# Designing a minibinder against a bacterial tetraphosphatase

An asparagine, with its polar amide next to a patch of leucines, marked the site addressed here on bis(5'-nucleosyl)-tetraphosphatase (symmetrical) from Pseudomonadota. All structures and binding effects described were model predictions, and experiments might show otherwise.

Target sequence: MATYLIGDVHGCYDELIALLHKVEFTPGKDTLWLTGDLVARGPGSLDVLRYVKSLGDSVRLVLGNHDLHLLAVFAGISRNKPKDRLTPLLEAPDADELLNWLRRQPLLQIDEEKKLVMAHAGITPQWIYRPPKSARAM

Starting binder, 69 residues: MIYSLYEFEGYMLLFEEDDDGEIDAFLISIKGGAIDIKGAVKAKNAEEAFELLKEKYGDEYEEVFEYFQ

Predicted starting complex, target first:
């Protein structure tokens, strides 16, 4: 039983599969942690989402800003940028299923037994207050 | 890079710096256990990001922006 950590897949499906095959990743036995930004830029965002969703409990992920951008496009809030190569995913027959699954994924993962906190790269920890501190300095 | 973990009544503001140094900023609802994007802007820094979100979405989400101010 092993734990693998992979960052910034960015739609690179073939590369993801090759890496997991090389390390002999075994769904149901091993755990894959994904730090976000699964989609955009690379040509395989659709295949990445289909694959990662199929892993069920073998995967733990957090959402990054490109995943959130995809959700913003899906919601009609933001425009799709052709260079992000998201159109095949957005037009796929299972797009609604995949994107509703994606938006249920967390922004933060905490594993208290391993004493691990995973968030997408570049996140600065902040204290939570009631009410929170003013954000004027940020 | 800037990230907020604060939540107010199921809403969050989330700011993340991209590779170009600009800020992707989102107004997010997490009600019902799923992320619902309510607003998005891109800004040159976090202060501008907050003000742009507030300018664009503040009338509907006044209490949210007052809380995070």
């Amino acid at each position: 039983m092993a734990t693998y950590l992979i960052g910034d897949v960015h739609g690179c499906y073939d590369e993801l599969i090759a890496l997991l095959h090389k390390v002999e990743f075994t769904p149901g036995k091993d755990t894959l942690w994904l730090t976000g930004d699964l989609v955009a830029r690379g040509p395989g965002s659709l295949d990445v989402l289909r694959y990662v969703k199929s892993l069920g409990d073998s995967v733990r992920l957090v959402l990054g800003n490109h995943d959130l951008h995809l959700l913003a496009v899906f919601a009609g809030i933001s425009r799709n940028k052709p260079k992000d190569r998201l159109t095949p995913l957005l037009e796929a027959p299972d797009a609604d299923e995949l994107l509703n699954w994606l938006r249920r994924q967390p922004l933060l993962q905490i594993d208290e037994e391993k004493k691990l906190v995973m968030a997408h790269a570049g996140i600065t920890p902040q204290w939570i207050y009631r009410p929170p501190k003013s954000a004027r300095a940020m | 890079m800037i990230y907020s973990l604060y939540e107010f009544e199921g809403y969050m503001l989330l700011f993340e710096e991209d590779d170009d140094g600009e800020i992707d900023a989102f107004l997010i609802s997490i009600k019902g256990g799923a992320i619902d994007i309510k607003g998005a802007v891109k800004a040159k820094n976090a202060e501008e990001a907050f003000e742009l979100l507030k300018e664009k979405y503040g009338d509907e989400y006044e209490e949210v922006f007052e809380y995070f101010q």

The binder initially laid strands and loops across this surface. Its E16, D24 and F26 met that asparagine, target N65, while its M12, L14, I28, I35 and I37 covered a nonpolar patch formed by target L68, L71, A72 and L107. Each round was compared with the parent, the best design up to that point.

## The leucine patch and its rim

In round 1, I37F was predicted to be deleterious, and the parent was kept. The isoleucine, on the binder's fourth strand, had rested against target L71 and A72. Phenylalanine reached target A75 and I77 as well, but the pose shifted: binder F26 left target L68 and H69, and binder D24 lost its hydrogen bond to target N65. The ring apparently gained its reach at the expense of contacts elsewhere.

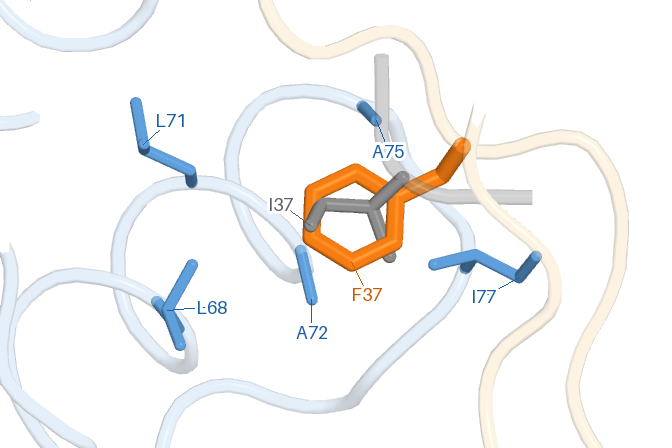
The I37F edit near target L68, L71, A72, A75 and I77, with the old side chain gray, the new one orange and target residues blue. Here and below, any dashes link polar atoms that lie close in one sampled model; the text counts only contacts that most of the models share.

Predicted binding improved in round 2 with M12V, which became the parent. Both side chains at this second-strand position touched target L107. With valine the pose adjusted, binder L5 also reached L107, and binder I35 moved from target L68 to L71. A compact, β-branched residue suits a strand and may have let the sheet settle closer.

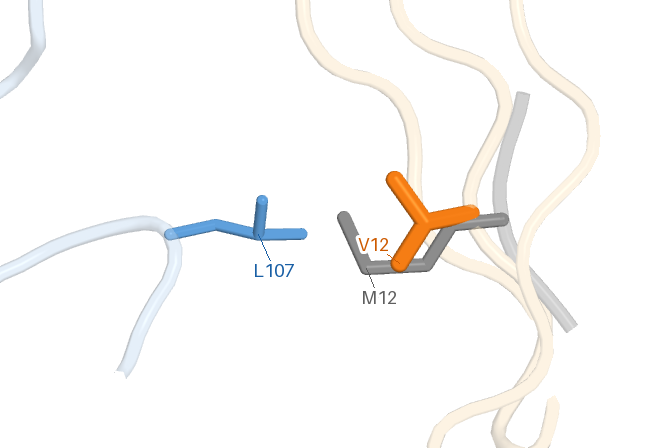
The M12V edit beside target L107.

Round 3 tested A40S, which was computed to be strongly unfavorable and was discarded. On the fourth strand, alanine and serine alike only grazed target I77 and S78. Binder L5 lost its contact with target L107, but so small a change hardly explained the size of the penalty.

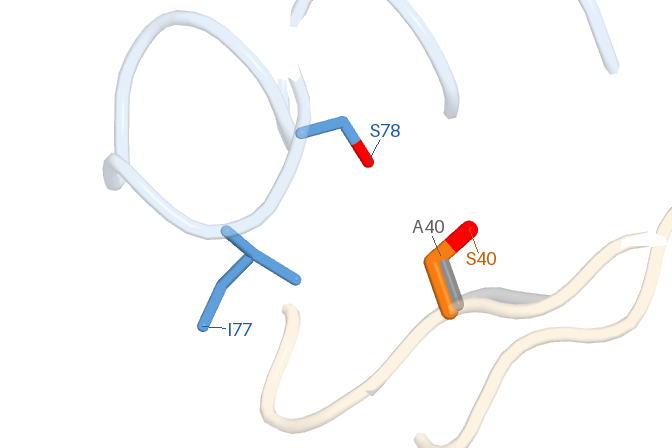
The A40S edit beside target I77 and S78.

## Around target N65 and the neighboring leucines

Predicted affinity decreased sharply with D19F/F26T in round 4, so neither edit was retained. Binder D19, in a loop, had formed a salt bridge with target R41, which phenylalanine merely brushed. On the third strand, the F26 ring had covered target N65, L68 and H69, whereas threonine made no lasting contact. The pose shifted, and either loss could have contributed.

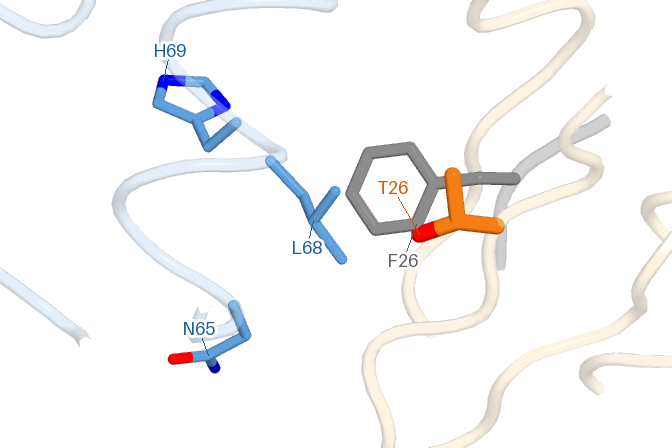
The F26T edit near target N65, L68 and H69.

The pair L14Y/I35V, in round 5, was superior by the score and was carried forward. On the second strand, tyrosine kept the leucine's contacts with target L68 and L107 and added N65; a ring with a polar tip plausibly suited this boundary between nonpolar and polar surface. In the loop, valine exchanged target L71 and L107 for L63 while preserving the backbone hydrogen bonds to target R103. The pose moved, and the gain could not be assigned to either edit alone.

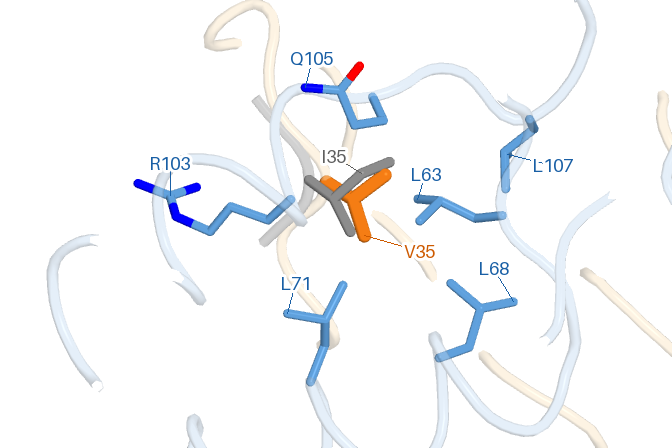
The I35V edit among target L63, L68, L71, R103, Q105 and L107.

With E16N in round 6, predicted binding was reduced, and the parent stood. The second-strand glutamate had hydrogen-bonded to target H120 and the backbone of N65, despite lying near the like charge of target D37. Asparagine removed that repulsion and still bonded to N65 and H120, but the bond to the N65 backbone disappeared and the pose shifted. Glutamate's reach or charge seemed worth its electrostatic cost.

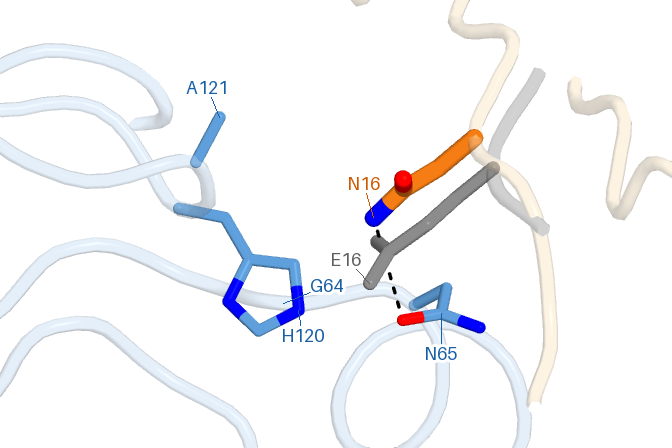
The E16N edit near target G64, N65, H120 and A121.

Round 7 combined I2A/D19A, which was predicted to be neutral and was not adopted. Binder I2, on the first strand, had touched target A121 and shared a backbone hydrogen bond with G122. These contacts vanished as the pose shifted, along with the salt bridge from binder D19 to target R41. The bridge therefore appeared dispensable, pointing to F26T as the likelier problem in round 4, although that edit was never isolated.

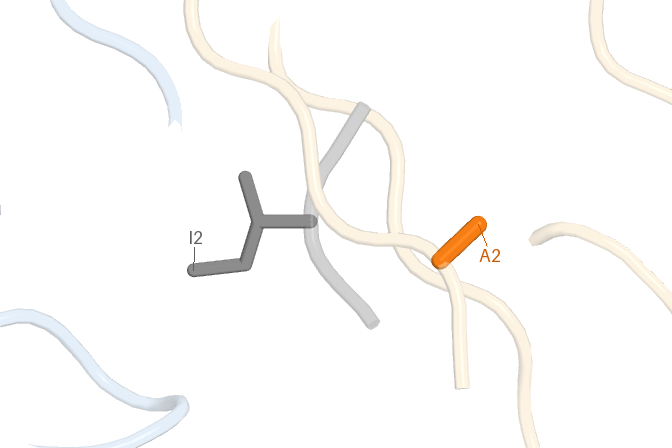
The I2A edit, with the old binder laid onto the new pose and no target residue near enough to be drawn.

V35L left predicted binding unchanged in round 8, and valine stayed. Leucine traded target L63 for L107 and kept both the packing and the backbone hydrogen bonds with target R103. Binder V12 and I28 meanwhile lost L107, so the longer side chain seemed to redistribute nonpolar contact without adding to it.

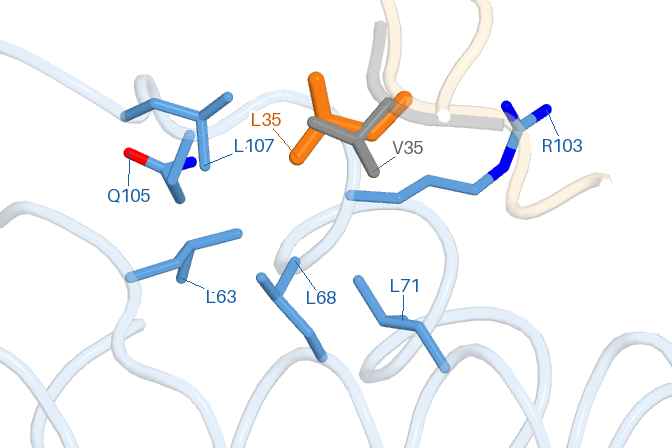
The V35L edit among target L63, L68, L71, R103, Q105 and L107.

## The periphery and the binder's sheet

In round 9, Y67F was computed to be neutral and was set aside. The tyrosine, on the binder's second helix, had only skimmed target P132, and phenylalanine had no steady partner. The hydroxyl evidently contributed little.

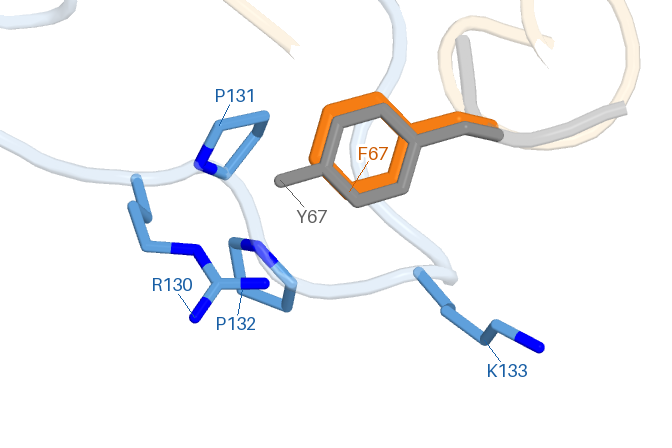
The Y67F edit near target R130, P131, P132 and K133.

Predicted affinity held level with I28V in round 10, leaving the parent in place. Shortening this third-strand residue removed its contacts with target L68 and L107, but binder I37 picked up L68. A neighbor may thus have compensated on the shared nonpolar patch.

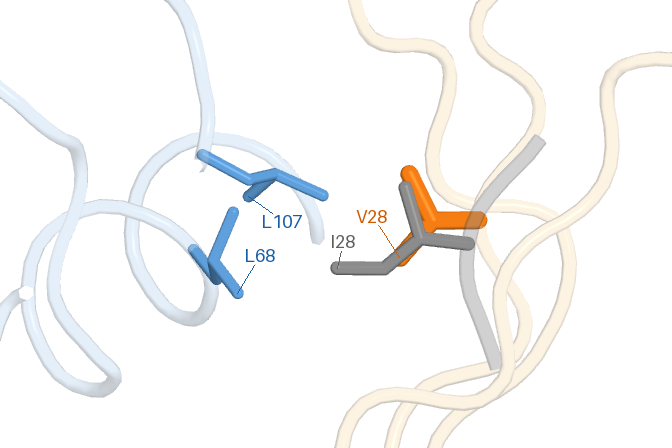
The I28V edit beside target L68 and L107.

S4E, in round 11, was predicted to be beneficial and entered the parent. The first-strand serine had touched target W127, yet glutamate made no steady contact with the target. Instead, binder Y3 gained packing against target A119 and H120 and a hydrogen bond to the H120 backbone, while binder I2 left target A121. The benefit was probably indirect, through the placement of Y3. Target R130 and K133 offered positive charge nearby, but no salt bridge appeared.

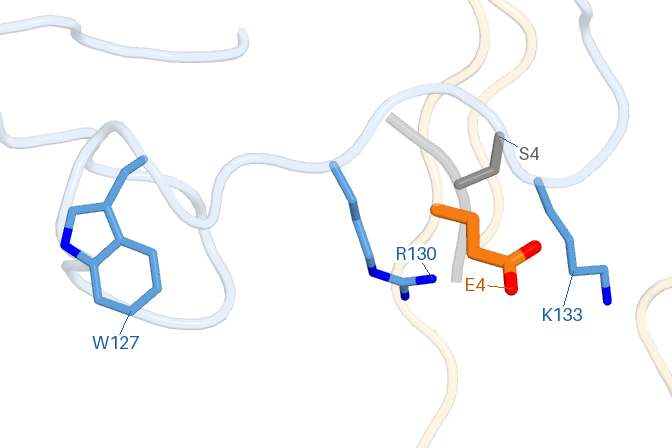
The S4E edit near target W127, R130 and K133.

Round 12 brought Y14W, which was inferior by the score and was dropped. Tryptophan kept target L68 and L107 but exchanged N65 for G64 and H120. Binder Y3 and E16 lost their hydrogen bonds to the backbones of target H120 and N65, respectively. The larger ring may have crowded these polar contacts, and a new salt bridge from binder D36 to target R103 did not offset the loss.

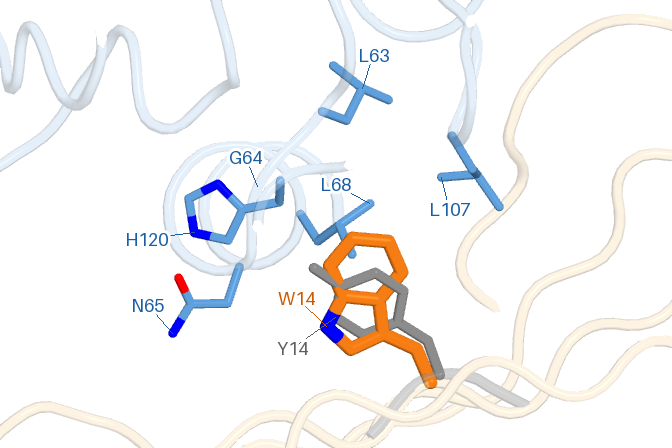
The Y14W edit among target L63, G64, N65, L68, L107 and H120.

Predicted binding was reduced by F68H in round 13, so phenylalanine remained. Neither residue at this position in the binder's second helix held a target contact. Even so, binder Y3 lost target A119 and its bond to the H120 backbone, and binder V35 lost target L107. The more polar ring might have disturbed the binder's own packing, though the contacts did not establish a cause.

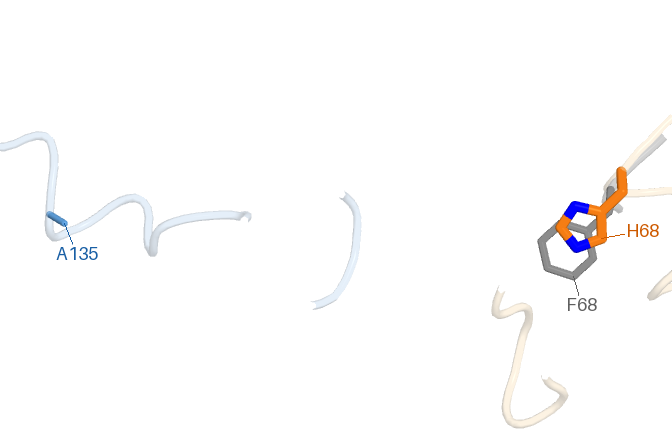
The F68H edit near target A135.

## The fourth strand, its adjoining loop and the outlying contacts

In round 14, A40L was computed to be unfavorable and was not kept. Leucine extended toward target H69 and A72 in addition to I77 and S78, but touched all of them only lightly. Binder Y3 lost its bond to the target H120 backbone, and binder V35 lost target L107. With both a polar and a bulkier replacement faring worse, alanine may have suited the local fit or the binder's fold.

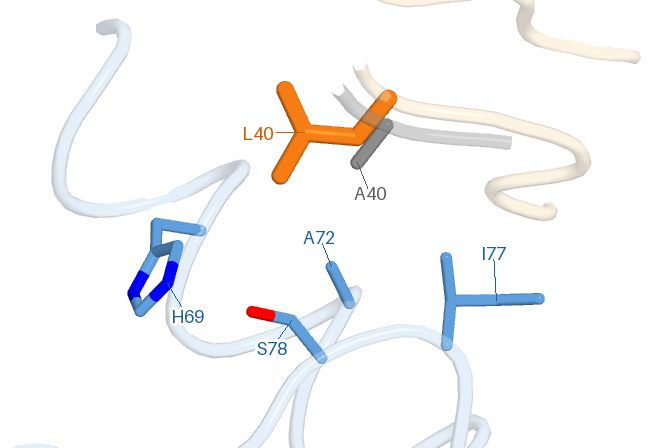
The A40L edit near target H69, A72, I77 and S78.

Predicted affinity decreased greatly with V35E in round 15, and the parent was retained. Glutamate still lay against target L63, R103 and L107, but of the backbone hydrogen bonds to R103, only the one between the two main chains survived. Binder I37 left target L68, while binder D36 gained a salt bridge to R103. Since isoleucine, valine and leucine were all accommodated here, the likely cost was a carboxylate shielded from water among leucines.

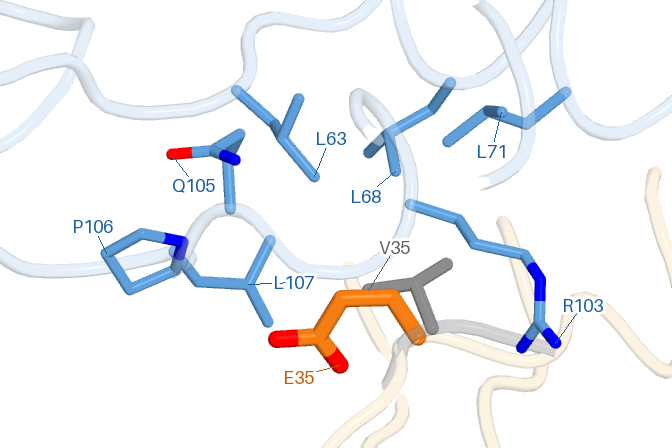
The V35E edit among target L63, L68, L71, R103, Q105, P106 and L107.

E4D was predicted to be neutral in round 16, and glutamate was kept. Neither acid had a steady target partner. The equivalence suggested that side-chain length mattered little here, consistent with an indirect role.

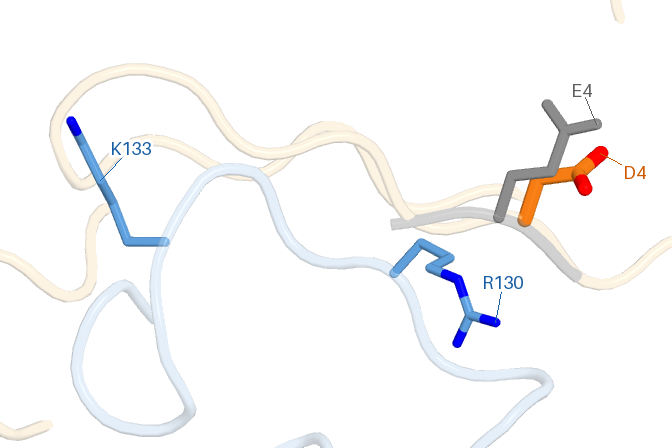
The E4D edit near target R130 and K133.

Round 17 introduced I37E, which was predicted to be severely deleterious and was rejected. Isoleucine had packed against target L68, L71 and A72; with glutamate, the binder could not be placed reliably, so no new contacts could be read. That nonpolar surface presumably offered nothing to repay the removal of water from a charge.

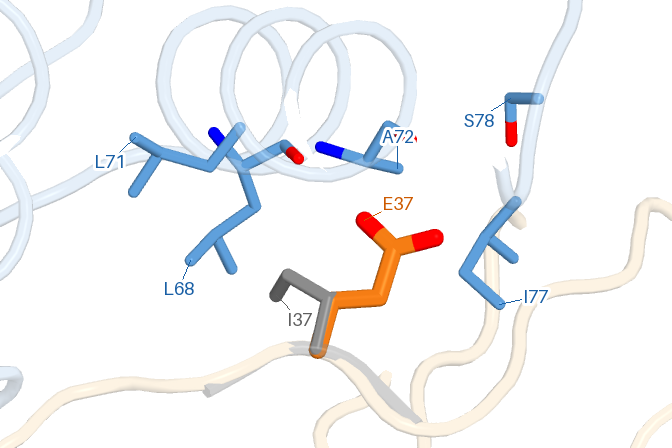
The I37E edit near target L68, L71, A72, I77 and S78, with the variant laid onto the earlier design's pose.

E16P/A40G, in round 18, was far inferior by the score and was abandoned. Proline still touched target N65 but lost glutamate's hydrogen bonds to it and to H120, while glycine only grazed target I77. The pose shifted, and binder Y3 moved from target A119 and H120 to V117 and R130. Proline lacks a backbone NH and glycine adds flexibility, so either could have unsettled the sheet.

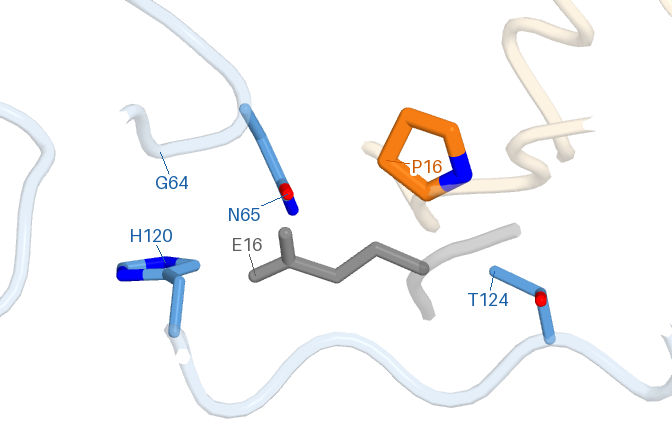
The E16P edit near target G64, N65, H120 and T124.

Predicted binding was unchanged by Y67A in round 19, and the parent stayed. The tyrosine by then had no steady target contact. Alanine formed a backbone hydrogen bond to target S134, while binder V35 lost target L107. As with Y67F, this helix position appeared to matter little.

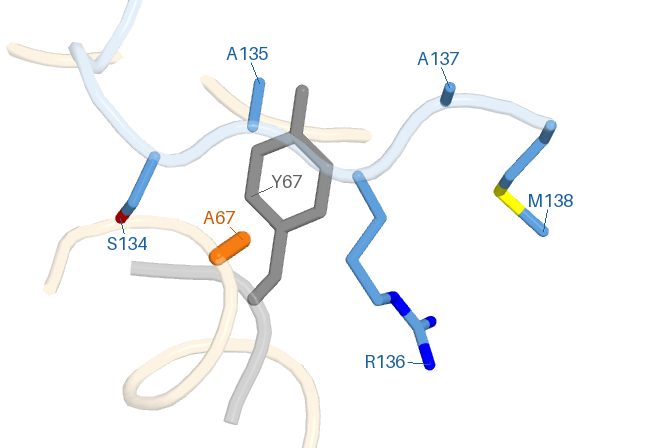
The Y67A edit near target S134, A135, R136, A137 and M138.

## What the target favored

The best design came from round 11 and carried S4E/M12V/L14Y/I35V. Its predicted binding was greatly improved over the start, and its interface was modelled with confidence.

Final binder: MIYELYEFEGYVLYFEEDDDGEIDAFLISIKGGAVDIKGAVKAKNAEEAFELLKEKYGDEYEEVFEYFQ

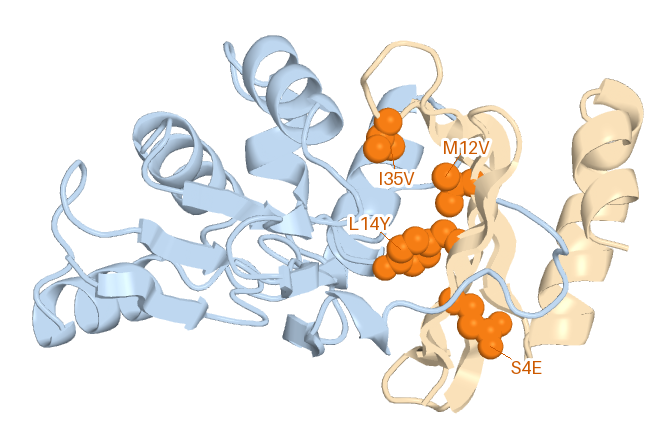
The whole final complex, with the target pale blue, the binder pale orange and side chains that differ from the start shown as orange spheres.

The predictions favored modest aliphatic side chains over the target's leucine patch: binder V12 against L107, valine or leucine at binder position 35 with its backbone bonded to R103, and binder I37 against L68, L71 and A72. Around target N65 and H120, they favored binder E16 for hydrogen bonding, flanked by the rings of Y3, Y14 and probably F26. Alanine was preferred at binder position 40, and either acid served at position 4, apparently indirectly. Binder positions 2, 19, 28 and 67 tolerated the smaller residues tried.

The changes to avoid, by these predictions, were negative charge at binder positions 35 and 37, larger rings at 14 and 37, and replacement of E16, A40 or F68. Extra contacts were no gain in themselves when they came with the loss of hydrogen bonds to target N65 and H120.